Student: The target is a TrkA-C domain-containing protein from Thermoanaerobacterium: MANVDESDDVAKILFEMPVAVGSFVDGKKLKDIEWPHSCLVVGIKRGGKEIIPKGNTKILAGDYIVLLGNEKDVVDIKNNIRKMTEI

The starting nanobody, numbered sequentially along its chain, is: QVQLQESGGGLVQAGDSLRLSCTTSGSTSNIGDMGWFRQAPGEEREFGASISRGGSTYYADSVKGRFTISRDNAKNTVYLQMNSLKAEDTAVYYCAAFERSRRGGGGNIGYWGQGTQVTVSS

Computed backbone of the complex, before any changes:
């Protein structure tokens, strides 16, 4: 059976991206954001602690968004995420 | 609203197998990928495995070859078959459901289960 998505067994990595004050995602719920291809938001770190997120969880300035992404795509993912998390 | 319920955790010996199950209930039409993560005491949450709605699987290197993720979409259930368990596999295992972005192809965790403890004795 042929795969229909990106390649099976692609390596994934977890990484964090900071959220700036006044950025597009500041104050937005996770479910309301159009996350880029090849990545999944899996967590939020706030004040040095892990937040167990749900779709209704809001991102706040000063957070780190924890992402799971294909290793091969990480530069592109980070660039797209920066557009939403930086001013 | 979506709820996830894990089952199948427990205490086993090194080399044993366990099968975890995660059943999704509620409004599941926007749920795409499902996954298993784990968190050992004092450590950060670690990706284990994920599976798309179409059945494509992804594994962390630490579990590749030993763990198999599968899903039964008709039962809204995801499984994690864990073989050749090691002491370092001891963790709380969390099921996660990803909500799909409408256009981007990515997603975010919308929901987590409460976790099920897996303890592997030497």
């Amino acid at each position: 059976m042929a795969n229909v998505d990106e390649s099976d067994d692609v390596a994934k990595i977890l990484f964090e991206m900071p959220v700036a004050v006044g950025s597009f995602v500041d104050g937005k719920k996770l479910k309301d954001i159009e996350w880029p291809h090849s990545c999944l938001v899996v967590g939020i770190k706030r004040g040095g602690k892990e937040i167990i997120p749900k779709g209704n969880t809001k991102i706040l300035a000063g957070d780190y968004i924890v992402l799971l992404g294909n290793e091969k795509d990480v530069v592109d993912i980070k660039n797209n995420i920066r557009k939403m998390t930086e001013i | 609203q979506v709820q996830l319920q894990e089952s199948g955790g427990g205490l086993v010996q090194a080399g044993d197998s366990l099968r975890l199950s995660c059943t999704t209930s509620g409004s599941t039409s926007n749920i795409g990928d499902m996954g298993w993560f784990r968190q050992a005491p004092g450590e950060e949450r670690e990706f284990g495995a994920s599976i798309s709605r179409g059945g494509s699987t992804y594994y962390a290197d630490s579990v590749k070859g030993r763990f198999t993720i599968s899903r039964d979409n008709a039962k809204n259930t995801v499984y994690l078959q864990m073989n050749s368990l090691k002491a370092e596999d001891t963790a709380v295992y969390y099921c996660a459901a990803f909500e799909r972005s409408r256009r981007g192809g990515g997603g975010n965790i919308g929901y987590w289960g409460q976790g099920t403890q897996v303890t592997v004795s030497s």

Tutor: The structures and outcomes we discuss all come from a structural model, so they are plausible predictions that no measurement has verified.

Student: What does I109R do in the binder's CDR3?

Tutor: The mutant ranks worse. I109 lightly brushes target L30, V41, V42 and P53 to G55, whereas arginine leaves the model without a reliable pose. A long, charged side chain probably suits this largely nonpolar patch poorly.

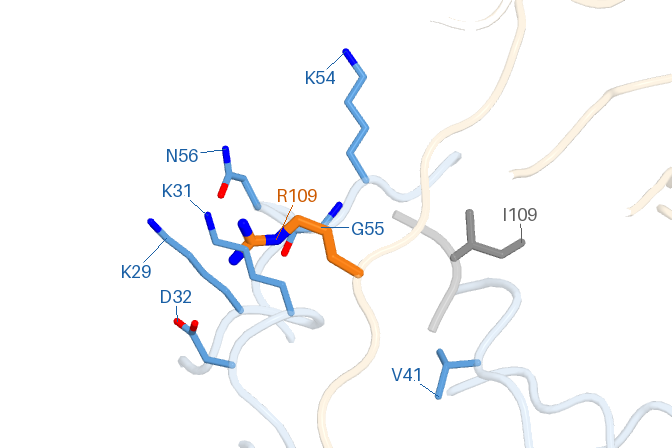
I109R on the earlier pose near target V41, K54 and G55, with the old side chain gray, the new one orange and target residues blue. Throughout, dashed lines are the polar contacts of just the one model drawn; only those that persist from model to model count as bonds in the text.

Student: And G107F, in the same loop?

Tutor: It is predicted to diminish binding. The backbone of G107 hydrogen-bonds to the backbones of target C39 and V41. With phenylalanine, the placement becomes uncertain, perhaps because a ring cannot fit where the chains run so close.

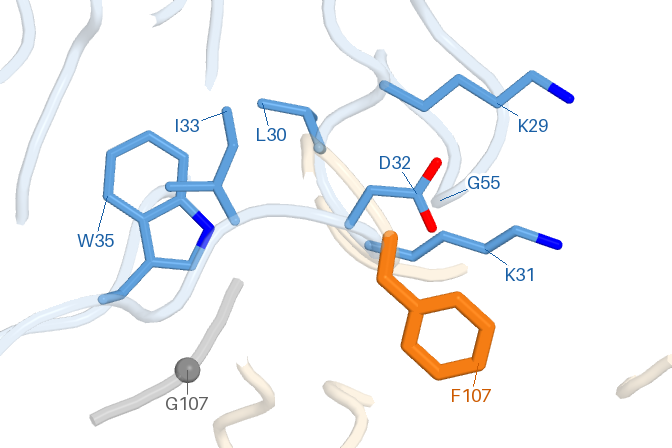
G107F on the earlier pose, near target L30, I33 and W35.

Student: How about G104K, also in CDR3?

Tutor: The ranking holds steady. Glycine grazes target H37, while lysine grazes E34 in a shifted pose. Binder G107 loses its hydrogen bond to target C39, but N108 gains bonds to C39 and V41, and R45 to E50, which may compensate. We keep the starting template.

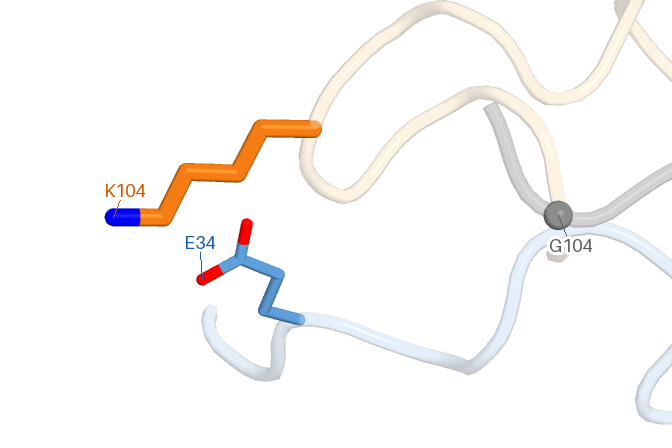
G104K near target E34, with the old binder overlaid on the new pose.

Student: What happens with R103T next door?

Tutor: The predicted effect is neutral, so the template stays. Arginine only skims target E34, and threonine makes no consistent contact. The positive charge apparently contributes little.

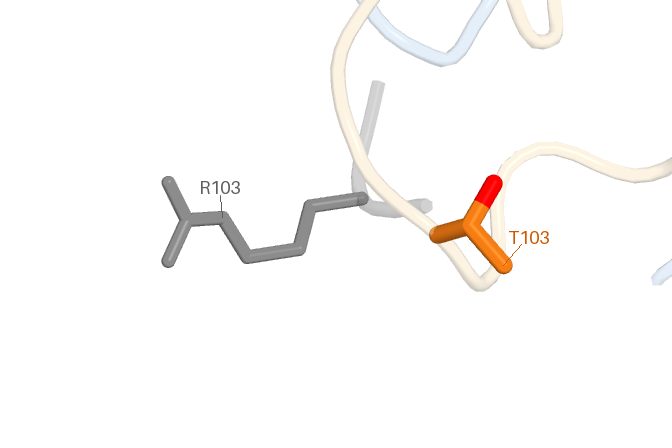
R103T, with the old binder overlaid on the new pose.

Student: What about N108D, further along CDR3?

Tutor: The modelled interaction gets weaker. N108 rests against target L30 and W35 and hydrogen-bonds to W35. Aspartate gives no dependable pose. Its shape is similar, so the likely trouble is a negative charge against nonpolar side chains.

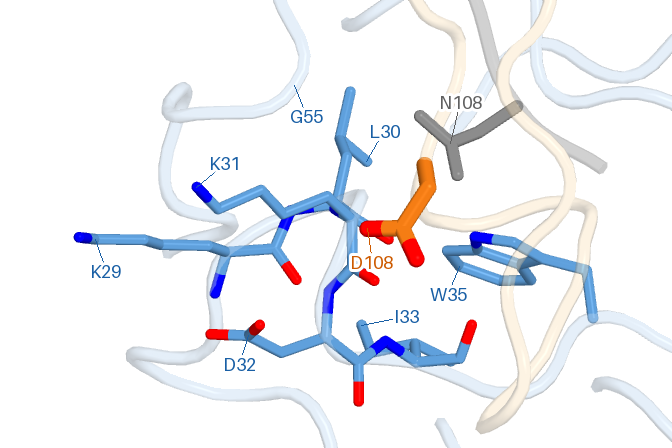
N108D on the earlier pose, near target L30, K31 and W35.

Student: And Y59F in CDR2?

Tutor: It ranks about level and is not kept. Neither ring holds a lasting contact with the target, so the hydroxyl seems dispensable. Binder G106 loses its backbone hydrogen bond to target W35, at no evident cost.

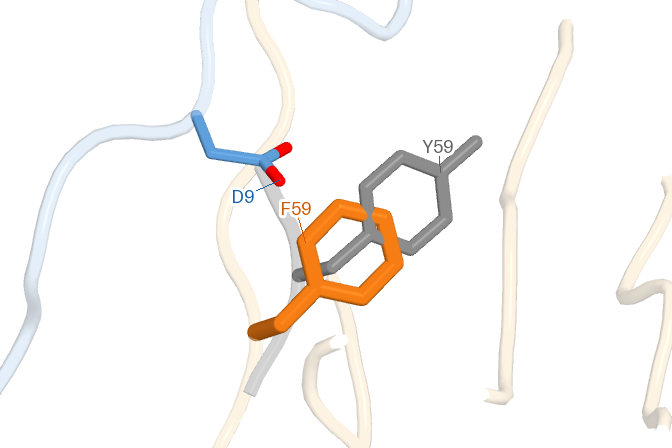
Y59F near target D9.

Student: Back in CDR3, what does S101T do?

Tutor: Predicted binding is essentially unchanged. Serine lies against target E34, while threonine has no stable contact, and the bond from G106 to target W35 disappears again. The template keeps serine.

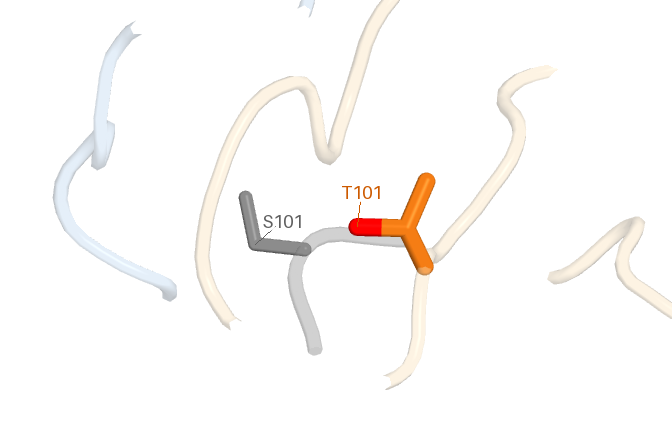
S101T, with the old binder overlaid on the new pose.

Student: How does R103G fare?

Tutor: This mutant ranks better and becomes the template. Glycine, like arginine, only skims target E34, but binder S101 now settles against target W35. Since threonine brought no gain, glycine's backbone freedom may be what lets the loop fit.

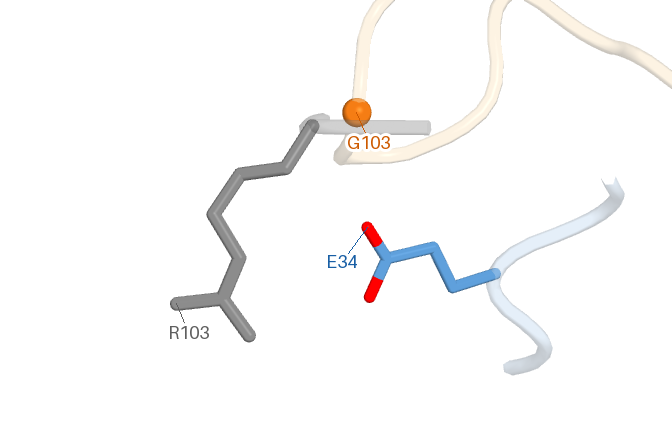
R103G near target E34.

Student: What does S101T do on this template?

Tutor: Now the predicted effect is strongly negative. Serine sits against target W35, and threonine yields no trustworthy pose. Its extra methyl group may crowd the resettled loop. A change tolerated in one background can be costly in another.

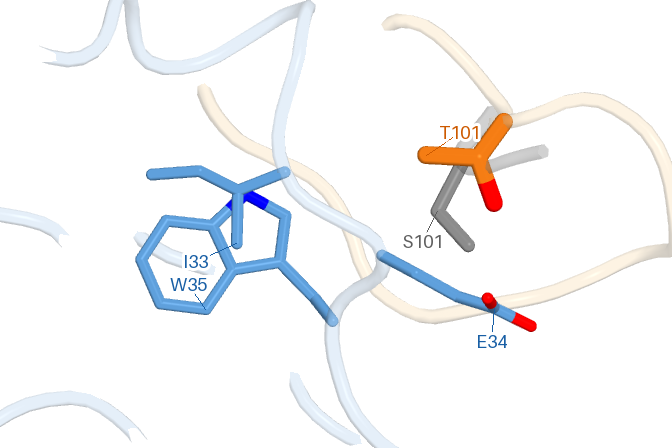
S101T on the earlier pose, near target I33, E34 and W35.

Student: And G110T, toward the end of CDR3?

Tutor: It ranks far worse. Glycine makes only glancing contact with target K54 and G55, yet with threonine the model cannot place the binder convincingly. The loop may need either the space or a backbone shape that glycine allows.

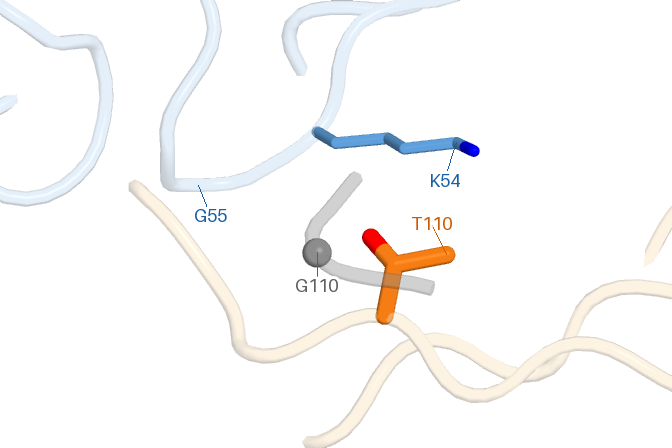
G110T beside target K54 and G55.

Student: What about F98Y, near the start of that loop?

Tutor: The modelled interaction gets much weaker. F98 presses on L40 and V42 in a target strand, whereas tyrosine leaves the pose in doubt. Its hydroxyl may be buried there without a hydrogen-bonding partner.

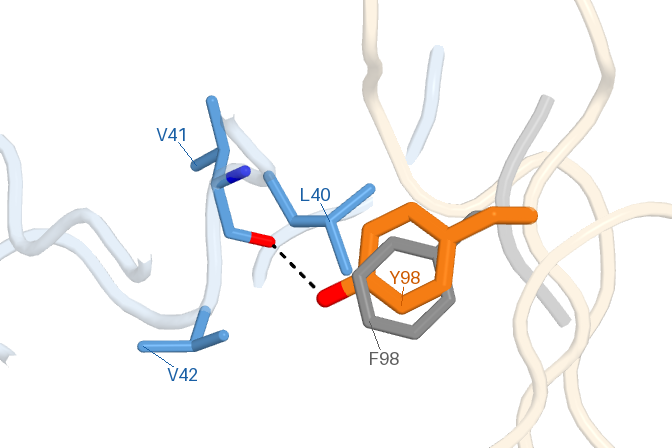
F98Y beside target L40, V41 and V42.

Student: What comes of I109V?

Tutor: It is predicted to boost binding, and joins R103G in the template. Valine keeps isoleucine's packing against target V42 and P53 and its backbone hydrogen bond to V41, but drops the bond to G55. Also lost are binder E44's salt bridge to target K45, N108's contact with V41 and W112's packing on P53. These losses do not explain the gain, though a smaller nonpolar side chain may fit more easily.

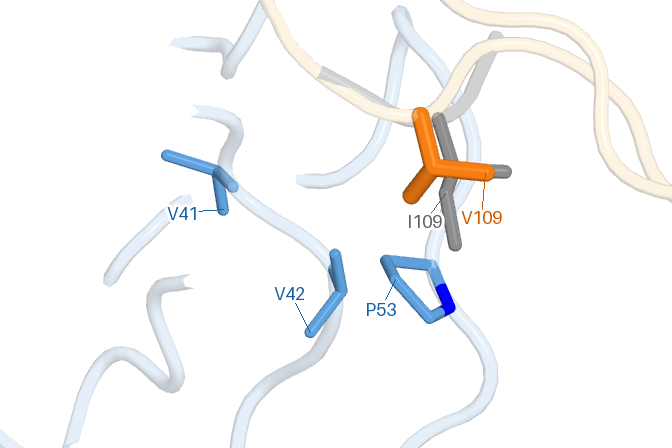
I109V beside target V41, V42 and P53.

Student: And N108T?

Tutor: The mutant ranks much worse. Threonine retains asparagine's contacts with target L30 and W35 and adds V41. In the binder's framework, E44 regains its salt bridge to target K45 and trades an unfavorable approach to E50 for one to E16, while F47 meets K12. The contacts offer no clear reason for the drop, though branching next to the backbone might strain the loop.

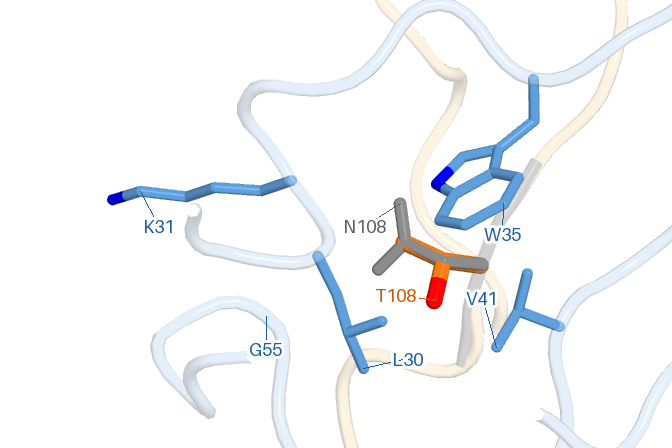
N108T among target L30, K31, W35, V41 and G55.

Student: How does G103Y turn out?

Tutor: It is predicted to diminish binding sharply. Glycine brushes target E34 and W35, while tyrosine leans firmly on E34. However, binder S101 loses its hydrogen bond to the backbone of target W35, N108 loses its packing on W35, and V109 its packing on V42. The ring seems to gain its own contact at the expense of the loop's fit.

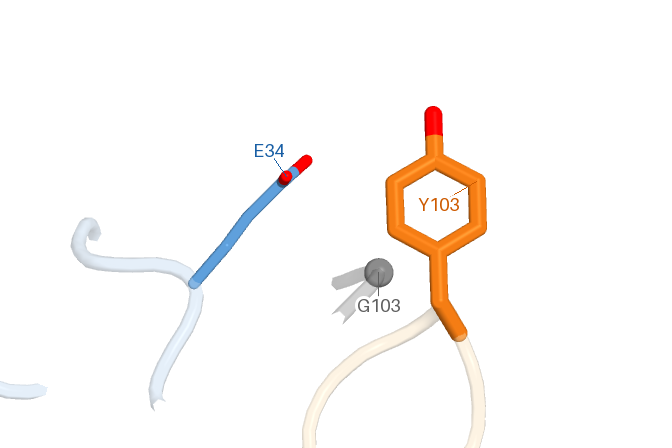
G103Y beside target E34.

Student: What about N108Y?

Tutor: The predicted effect is positive, and the change enters the template. Asparagine touches target L30 and W35, whereas tyrosine spreads over L30, K31, V41 and G55. Binder W112 also regains its packing on target P53. A broad, uncharged ring plausibly fills this site better than asparagine, aspartate or threonine.

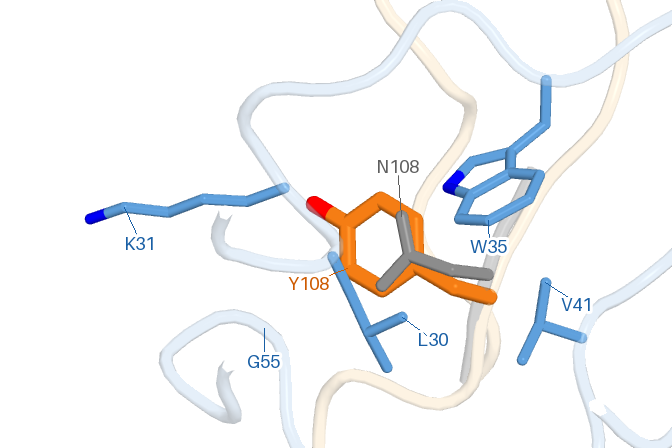
N108Y among target L30, K31, W35, V41 and G55.

Student: And G107S?

Tutor: The modelled interaction gets stronger, so serine is carried forward. It preserves glycine's backbone hydrogen bonds to target C39 and V41. Binder F47 gains contact with target V42, while W112 loses its packing on P53. Serine may steady the backbone while remaining small enough to fit, unlike phenylalanine.

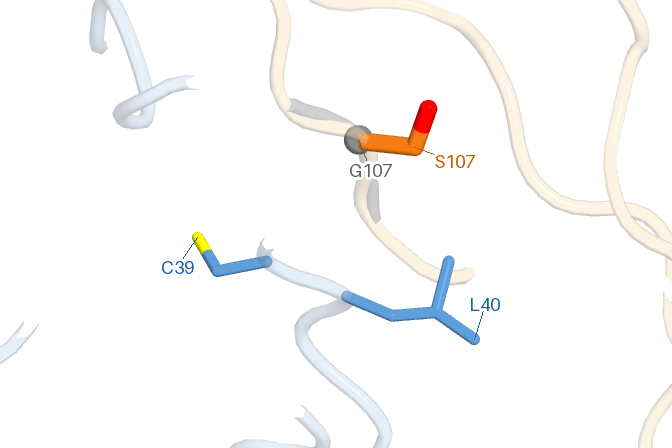
G107S beside target C39 and L40.

Student: Which design ranks best overall?

Tutor: The one combining R103G, G107S, N108Y and I109V, all in CDR3. It ranks far better than the start, and its interface is predicted with confidence: QVQLQESGGGLVQAGDSLRLSCTTSGSTSNIGDMGWFRQAPGEEREFGASISRGGSTYYADSVKGRFTISRDNAKNTVYLQMNSLKAEDTAVYYCAAFERSRGGGGSYVGYWGQGTQVTVSS

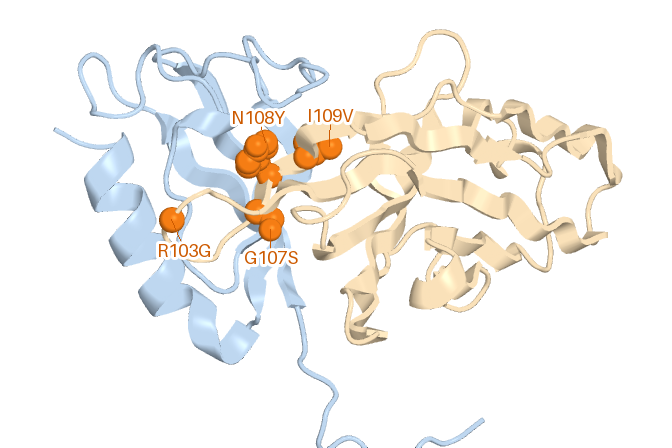
The final complex, with the target pale blue, the binder pale orange and the changed side chains as orange spheres.

Student: What does this target want from a binder?

Tutor: The predictions favor a CDR3 that pairs with the target backbone to backbone. Binder G104 to G106 hydrogen-bond along the target loop from W35 to H37, and S107 and V109 continue onto the strand at C39 and V41. That fit does best with glycine at 103 and 110 and serine at 101 and 107.

Around it, the predictions favor close packing on nonpolar surfaces. Binder Y108 covers target L30, K31, W35, V41 and G55, a compact V109 meets V42 and P53, and F98 lies on L40 and V42. Outside CDR3, binder F37, F47 and Y58 together cover target K12, L14, V42 and L68, while R45 and W112 rest on I52. Those positions were never varied, so their importance is inferred from contacts alone.

The model disfavors bulky rings at 103 and 107, aspartate at 108, arginine at 109 and a hydroxyl on the ring at 98. Threonine is also best avoided at 108 and 110, and at 101 once glycine occupies 103.